The binder covered a surface of strands, loops and a short helix on an NlpC/P60 domain-containing protein from Synergistaceae. A glycine-rich loop on this target led into a strand bearing two arginines, followed by a helix whose nonpolar side chains lay beside a phenylalanine from another strand.

Target sequence: MMNDKINRLIGLPWGFGPGQTDCLRLSIAAQETYGRAIPLVWDYTPENYEARTRDIRRELEKIAHKIEAPEPGAVILFDFSPFYHLGTFINGNHFLHIPRGGTSRLTRWSVPYRKITIGIYKISEVPLW

Starting minibinder, 87 residues: MAMTVEEFKAKAGKAPTKEDILRVVQEFVSENAAEGRNVAQDDDLADELFEYLKTRPELKDLIDEADEEKYDDSADIIFFEADRTLI

Backbone model:
Amino acid sequence: MMNDKINRLIGLPWGFGPGQTDCLRLSIAAQETYGRAIPLVWDYTPENYEARTRDIRRELEKIAHKIEAPEPGAVILFDFSPFYHLGTFINGNHFLHIPRGGTSRLTRWSVPYRKITIGIYKISEVPLW
Amino acid sequence: MAMTVEEFKAKAGKAPTKEDILRVVQEFVSENAAEGRNVAQDDDLADELFEYLKTRPELKDLIDEADEEKYDDSADIIFFEADRTLI
Repeated sequence: MMNDKINRLIGLPWGFGPGQTDCLRLSIAAQETYGRAIPLVWDYTPENYEARTRDIRRELEKIAHKIEAPEPGAVILFDFSPFYHLGTFINGNHFLHIPRGGTSRLTRWSVPYRKITIGIYKISEVPLW
Repeated sequence: MAMTVEEFKAKAGKAPTKEDILRVVQEFVSENAAEGRNVAQDDDLADELFEYLKTRPELKDLIDEADEEKYDDSADIIFFEADRTLI
């Protein structure tokens, strides 16, 4: 069901160092498996993380458009107070994400996640060069 | 290295509050994810955890909420709230 490249994105630890990721970098990597790029305008650092997680919604809305239903590769945005949070649908029911301090995983788009969903987005296709 | 269900029950049994129980759930989920196992996609594993967790009075308000909201799977509120402990 899930493509092999997505499997390599499961089980990654959260953090700022090598071999670690966050919800934004994970989303960028997931989009690459679907042939899309998110134009990276910043990297998270320990110093800027809180400020940048509050910027995620504004920046996503510049490069993507809302869609009505999940599809493979769609980005989902949550109000995971106090921060915005990103995931990537792998099918109509599950999304890939990594909570701060946790490990990347697939999660069912269950009722409580639906309640905090701000929107589902499709990233504009941009050639990687 | 992933915590077993028996180790989970032992550790969660010592947890005195809802938040502490949820942190043990998050640890279990994260350790299984690190081994490539997604607990939410393993119905037998998720059911085994939930059968224990619903015996905990500390979680009653969450389980009641899932019932009132007509969740297809009441365990989902537990996994959601566990993810929130990391934020």

All structures and outcomes here were predicted by computer, not measured in an assay. Each variant was built on the working design, meaning the best one up to that point. Target residues are labelled as such, and all others belong to the binder.

## Variant 1

With Asp83Tyr in place, the target was predicted to be engaged far worse than by the starting design. Asp83, in helix 5, had formed a salt bridge with target Arg105 and a hydrogen bond with target Tyr113. The variant could not be placed reliably, so the missing charge was only a plausible cause.

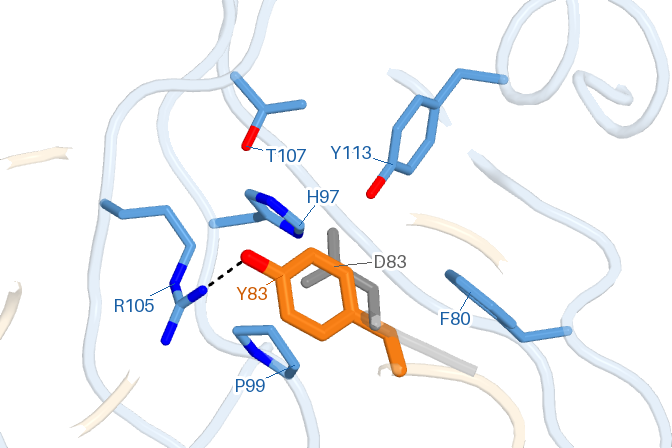
Asp83Tyr near target Phe80, Arg105 and Tyr113, with the old side chain gray, the new one orange and target residues blue. The close-ups each come from a single predicted structure, whose polar contacts are dashed; the text follows the consensus of the predictions, so the two can differ.

## Variant 2

The Phe80Leu variant was predicted to bind far tighter than the starting design and became the working design. Both side chains, on helix 5, nestled against target Phe80, Pro112, Tyr113 and Ile116. The smaller, more flexible leucine may have fitted this hydrophobic patch better. Helix 2 contacts also shifted, with Val29 reaching target Arg105.

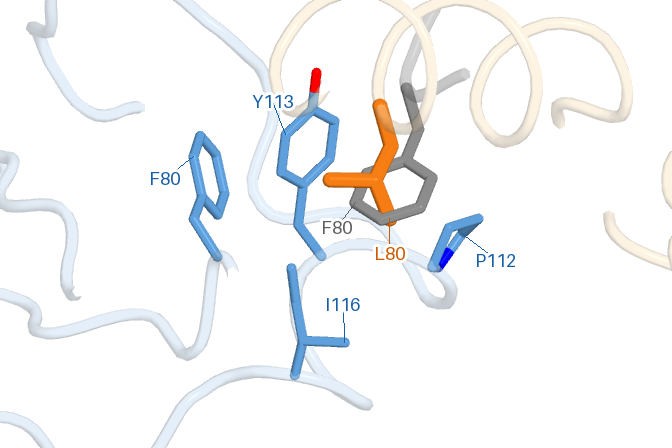
Phe80Leu among target Phe80, Pro112, Tyr113 and Ile116.

## Variant 3

Introduced into the working design, Gln26Tyr/Leu80Gln produced a large loss in predicted binding. Gln26, in helix 2, had only grazed target Pro99, whereas Leu80 had occupied the hydrophobic patch. A polar glutamine probably suited that patch poorly, but no dependable complex emerged and the swaps were not separated.

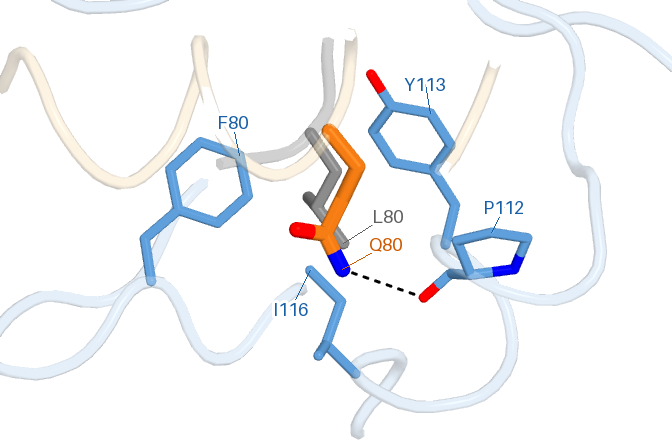
Leu80Gln beside target Phe80, Pro112, Tyr113 and Ile116.

## Variant 4

With Ser30Leu/Tyr71Val, modelled engagement was far worse. Leucine in helix 2 gave up serine's hydrogen bonding to target Thr103. In a loop, the short valine lost tyrosine's contacts with target Val111, Pro112 and Lys115. Either loss could have mattered.

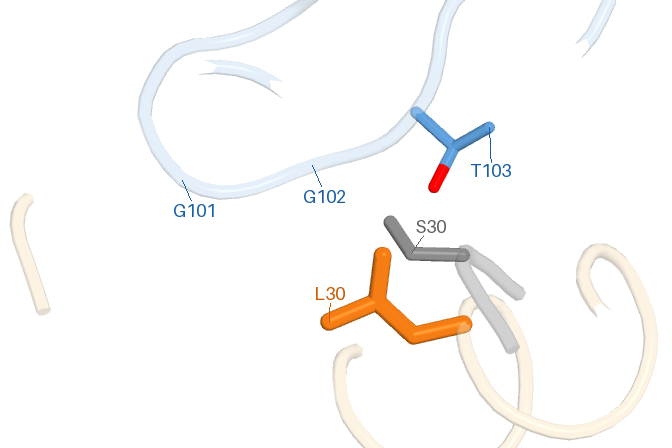
Ser30Leu beside target Gly101, Gly102 and Thr103.

## Variant 5

The Gln26Phe variant was expected to bind far more weakly than the working design. The ring lay along target Pro99, Gly101 and Gly102, covering more than glutamine had. However, Val29 left target Arg105 and Ser30 switched hydrogen-bond partners. With gains and losses mixed, the contacts did not clearly explain the drop.

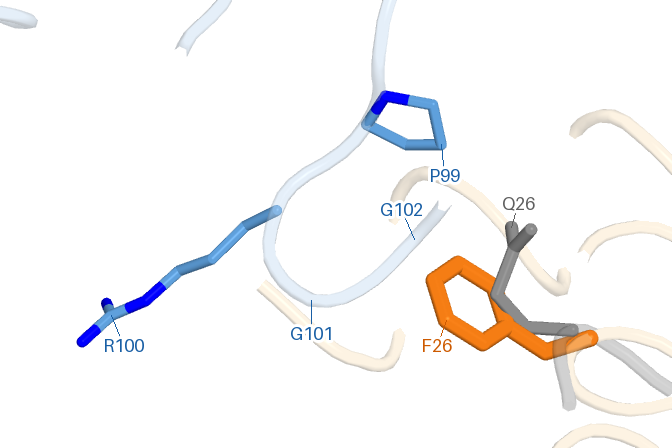
Gln26Phe along the target loop from Pro99 to Gly102.

## Variant 6

Introducing Val29Asp/Ala34Leu/Ala40Gln caused a large loss in computed binding. In helix 2, Asp29 replaced nonpolar contact with target Arg105 by a salt bridge, and Leu34 reached target Thr103. Loop residue Gln40 hydrogen-bonded to target Thr107. These apparent gains left the result unexplained, although stripping water from polar groups can cost more than their new bonds repay.

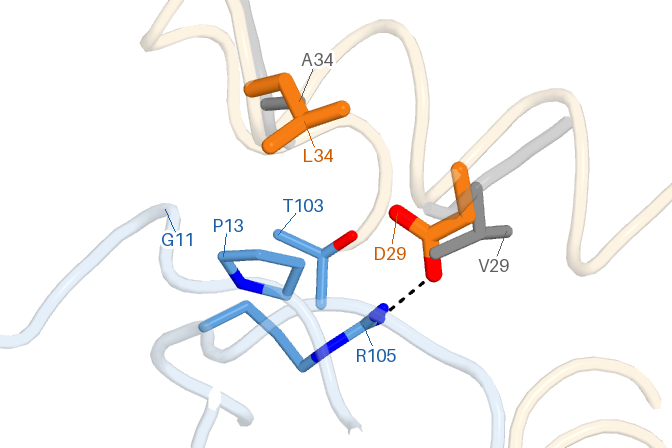
Ala34Leu and Val29Asp near target Gly11, Thr103 and Arg105.

## Variant 7

With Gln41Val/Leu80Phe in place, the target was predicted to be engaged about as well as by the working design, which was retained. Loop residue 41 traded a hydrogen bond to target His94 for packing against target His94, Leu106, Thr107 and Arg108. Since Phe80 had fared much worse than leucine, Val41 apparently made up the difference.

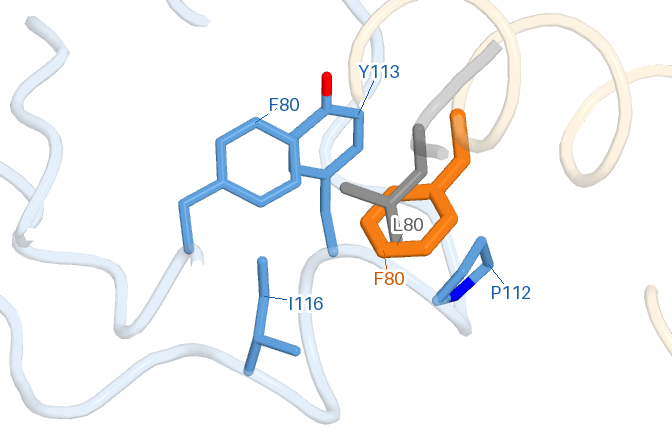
Leu80Phe among target Phe80, Pro112, Tyr113 and Ile116.

## Variant 8

The Gln41Val/Arg84Lys variant was predicted to bind tighter, and both swaps were carried forward. Val41 rested against target His94, Thr107 and Arg108, while Lys84 in helix 5 kept arginine's contact with target Phe80. Asp43 gained a salt bridge to target Arg108. Given variant 7, valine was the likelier contributor.

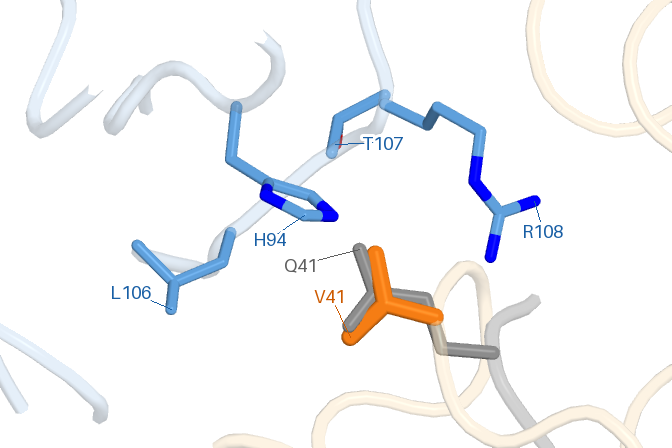
Gln41Val beside target His94, Leu106, Thr107 and Arg108.

## Variant 9

Adding Gln26Phe/Asp73Arg/Ile87Phe produced a gain in predicted binding, making this the working design. Phe26 exchanged a hydrogen bond to target Arg105 for contact with the target's glycine-rich loop. Loop residue Arg73 lay against target Arg108, putting like charges where a salt bridge had been, and terminal Phe87 lost isoleucine's contact with target Gly101.

These changes did not readily explain the gain, though Ala40 and Val41 added contacts along the target strand. Gln26Phe alone had fared badly earlier, so its effect may have depended on the surrounding sequence.

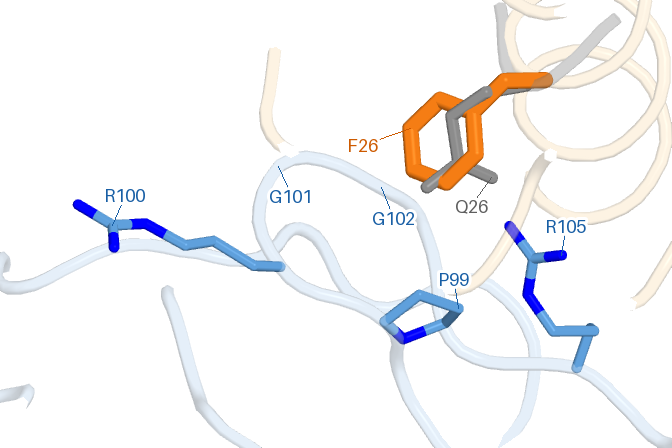
Gln26Phe near target Pro99, Gly101, Gly102 and Arg105.

## Variant 10

With Asp83Tyr in this newer background, predicted engagement was again far worse. Tyrosine reached the backbone of target Arg100 but gave up the salt bridge to target Arg105 and the hydrogen bond to target Tyr113. The repeated result suggested that this site favored a small carboxylate.

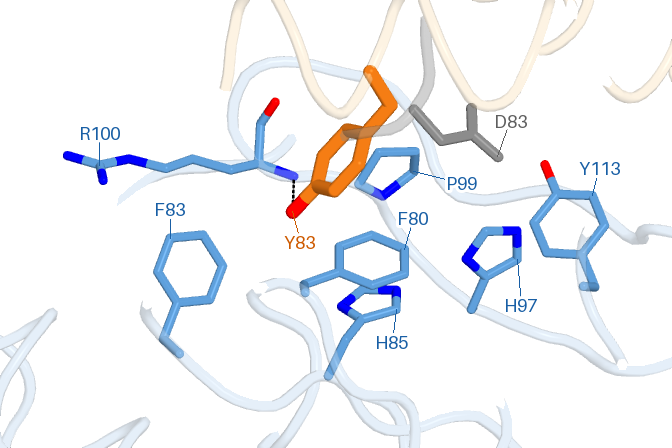
Asp83Tyr among target Phe80, Pro99, Arg100 and Tyr113.

## Variant 11

The Ala34Leu/Ala40Tyr/Leu86Asn variant was computed to bind far more weakly. Leu34 met target Thr103, Tyr40 stayed on target Thr107, and Asn86 in the tail hydrogen-bonded to the backbone of target Arg100. The Leu80 backbone lost its hydrogen bond to target Tyr113, but the contacts singled out no swap as the cause.

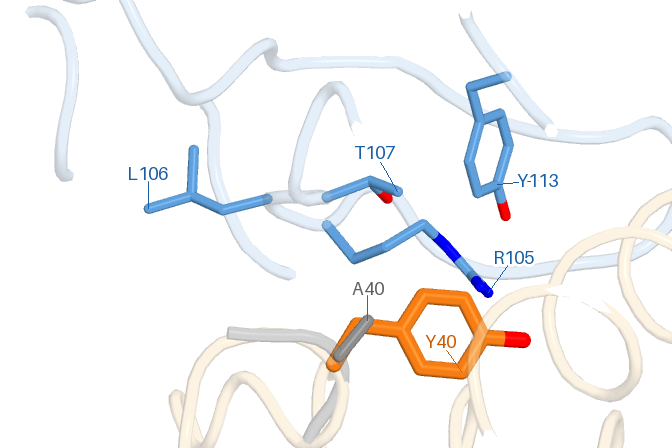
Ala40Tyr near target Arg105, Leu106, Thr107 and Tyr113.

## Variant 12

Introduced together, Phe26Asn/Asn32Gln/Arg73Asn brought a large loss in modelled binding. Asn26 hydrogen-bonded to target Arg105 instead of covering the glycine-rich loop, and Asn73 hydrogen-bonded to target Arg108. Position 32, in helix 2, made no lasting contact either way. Lost loop coverage, including the Ser30 backbone bond to target Thr103, may have outweighed any relief of charge repulsion.

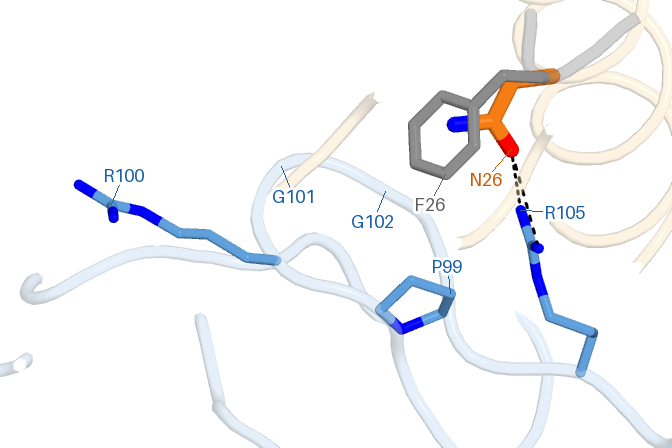
Phe26Asn near target Pro99, Gly101, Gly102 and Arg105.

## Variant 13

With Asn38Leu in place, the target was predicted to be engaged worse than by the working design. This loop position still touched target Leu106 but no longer hydrogen-bonded to its backbone. An amide can pair with an exposed strand edge as leucine cannot, which probably accounted for the decline.

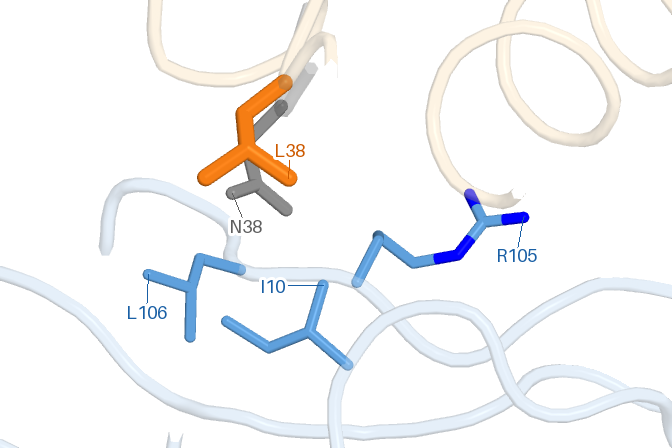
Asn38Leu beside target Ile10, Arg105 and Leu106.

## Variant 14

The Asn38Ile/Leu86Glu variant was expected to bind more weakly. Isoleucine likewise lost the backbone bond to target Leu106, while Glu86 leaned on target Arg100 without forming a salt bridge. This agreed with a role for the Asn38 amide, though Glu86 could also have contributed.

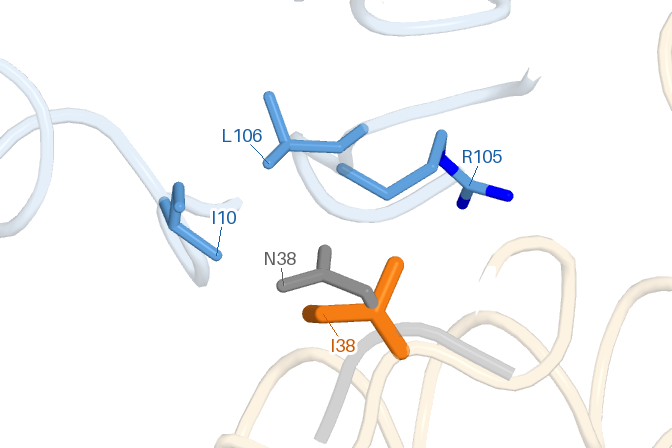
Asn38Ile beside target Ile10, Arg105 and Leu106.

## Variant 15

Introducing Ser30Asn/Asn38Trp/Ala40Asp produced a large loss in predicted binding. Asn30 dropped serine's hydrogen bond to target Arg105, which formed a salt bridge with Asp40. Trp38 reached target Ile10 but lost the backbone bond to target Leu106. Val41 also came away from target Leu106 and Thr107, suggesting a disturbed fit along the strand.

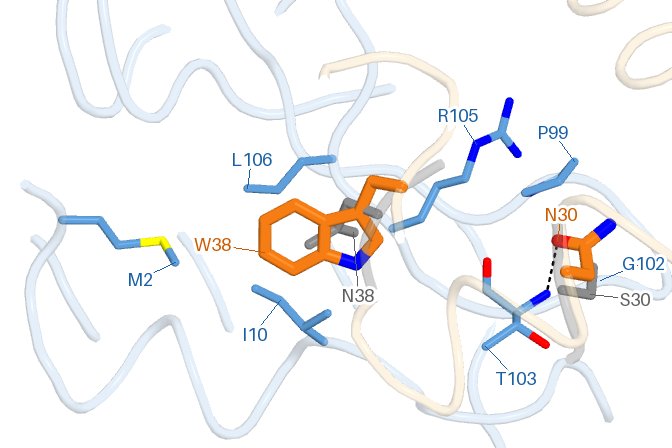
Ser30Asn and Asn38Trp near target Ile10, Thr103, Arg105 and Leu106.

## Variant 16

With Ala33His, computed engagement was far worse. Alanine in helix 2 had sat against target Thr103. Histidine met target Arg105 instead, while Asn38 and Ala40 lost their hold on the target strand. The larger side chain probably could not fit without displacing the neighboring binder loop.

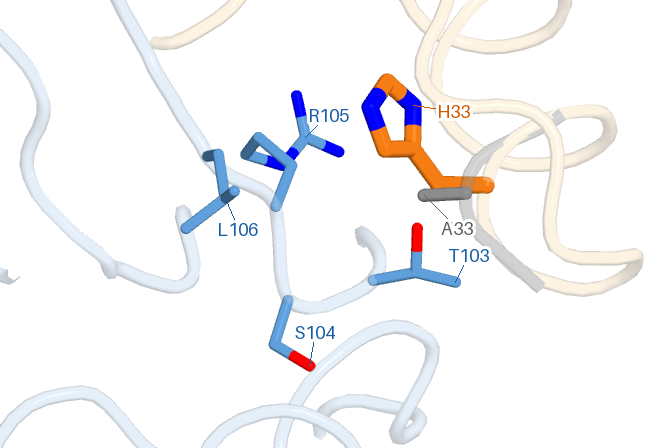
Ala33His alongside target residues Thr103 to Leu106.

## Variant 17

The Ser30Trp/Arg73Glu/Asp76Gln variant was predicted to bind far more weakly, even though Glu73 formed a salt bridge with target Arg108. Trp30 lost serine's hydrogen bond to target Arg105, and Gln76 in helix 5 lost aspartate's to target Ser110. Those losses, or tryptophan's bulk, may have outweighed the charge pairing.

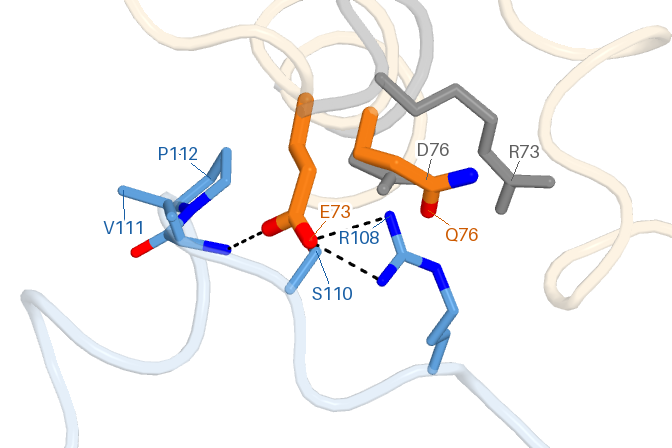
Asp76Gln and Arg73Glu near target Arg108, Ser110, Val111 and Pro112.

## Variant 18

Added to the working design, Phe79Gln/Leu80Tyr caused a large loss in modelled binding. Tyr80 covered the same patch as leucine but lacked its backbone hydrogen bond to target Tyr113. Phe79 had only brushed that residue, and glutamine made no stable contact. Crowding at position 80 or a less stable helix 5 could have been responsible.

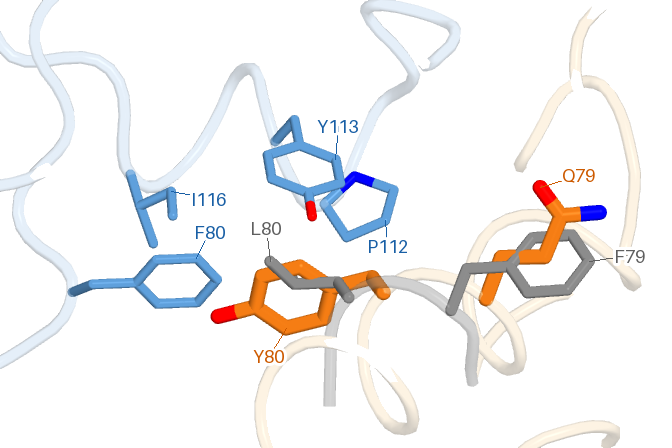
Leu80Tyr and Phe79Gln near target Phe80, Pro112, Tyr113 and Ile116.

## The resulting design

The best design was variant 9, carrying Gln26Phe/Gln41Val/Asp73Arg/Phe80Leu/Arg84Lys/Ile87Phe. It was predicted to bind far better than the starting design.

Final sequence: MAMTVEEFKAKAGKAPTKEDILRVVFEFVSENAAEGRNVAVDDDLADELFEYLKTRPELKDLIDEADEEKYDRSADIIFLEADKTLF

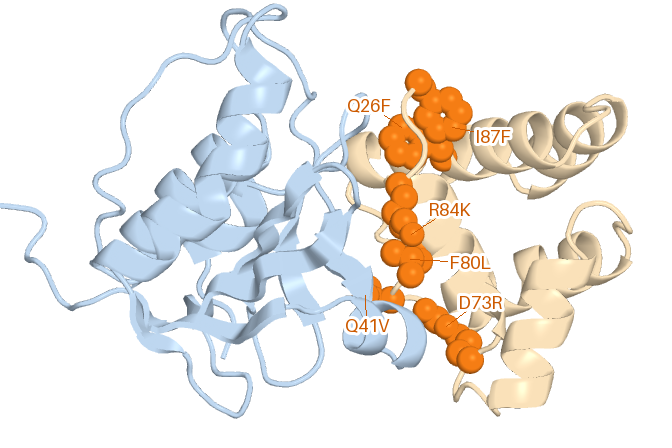
The final complex, with the target pale blue, the binder pale orange and side chains that differ from the start as orange spheres.

## What the predictions favored

The predictions favored modest aliphatic side chains at two sites: leucine at position 80, against target Phe80, Pro112, Tyr113 and Ile116, and valine at 41, against target His94 and the adjacent strand. The best-supported polar anchors were Asp83, pairing with target Arg105 and Tyr113, and Asn38, bonding to the backbone of target Leu106.

Near target Thr103, small residues were preferred: alanine at 33 and, less certainly, serine at 30. Tyr71 and Asp76 lay against the target's short helix, but were only ever changed alongside other residues. Phe26, Arg73 and Phe87 were favored as a set, with no evidence that each helped alone.

The changes to avoid were aromatic or polar residues at 80, tyrosine at 83, added bulk at 30 or 33, and hydrophobic replacements at 38. Every variant that enlarged Ala40 also fared badly, though always with other swaps present. Extra contacts and new salt bridges were poor guides to predicted binding, especially when existing backbone hydrogen bonds were lost along the way.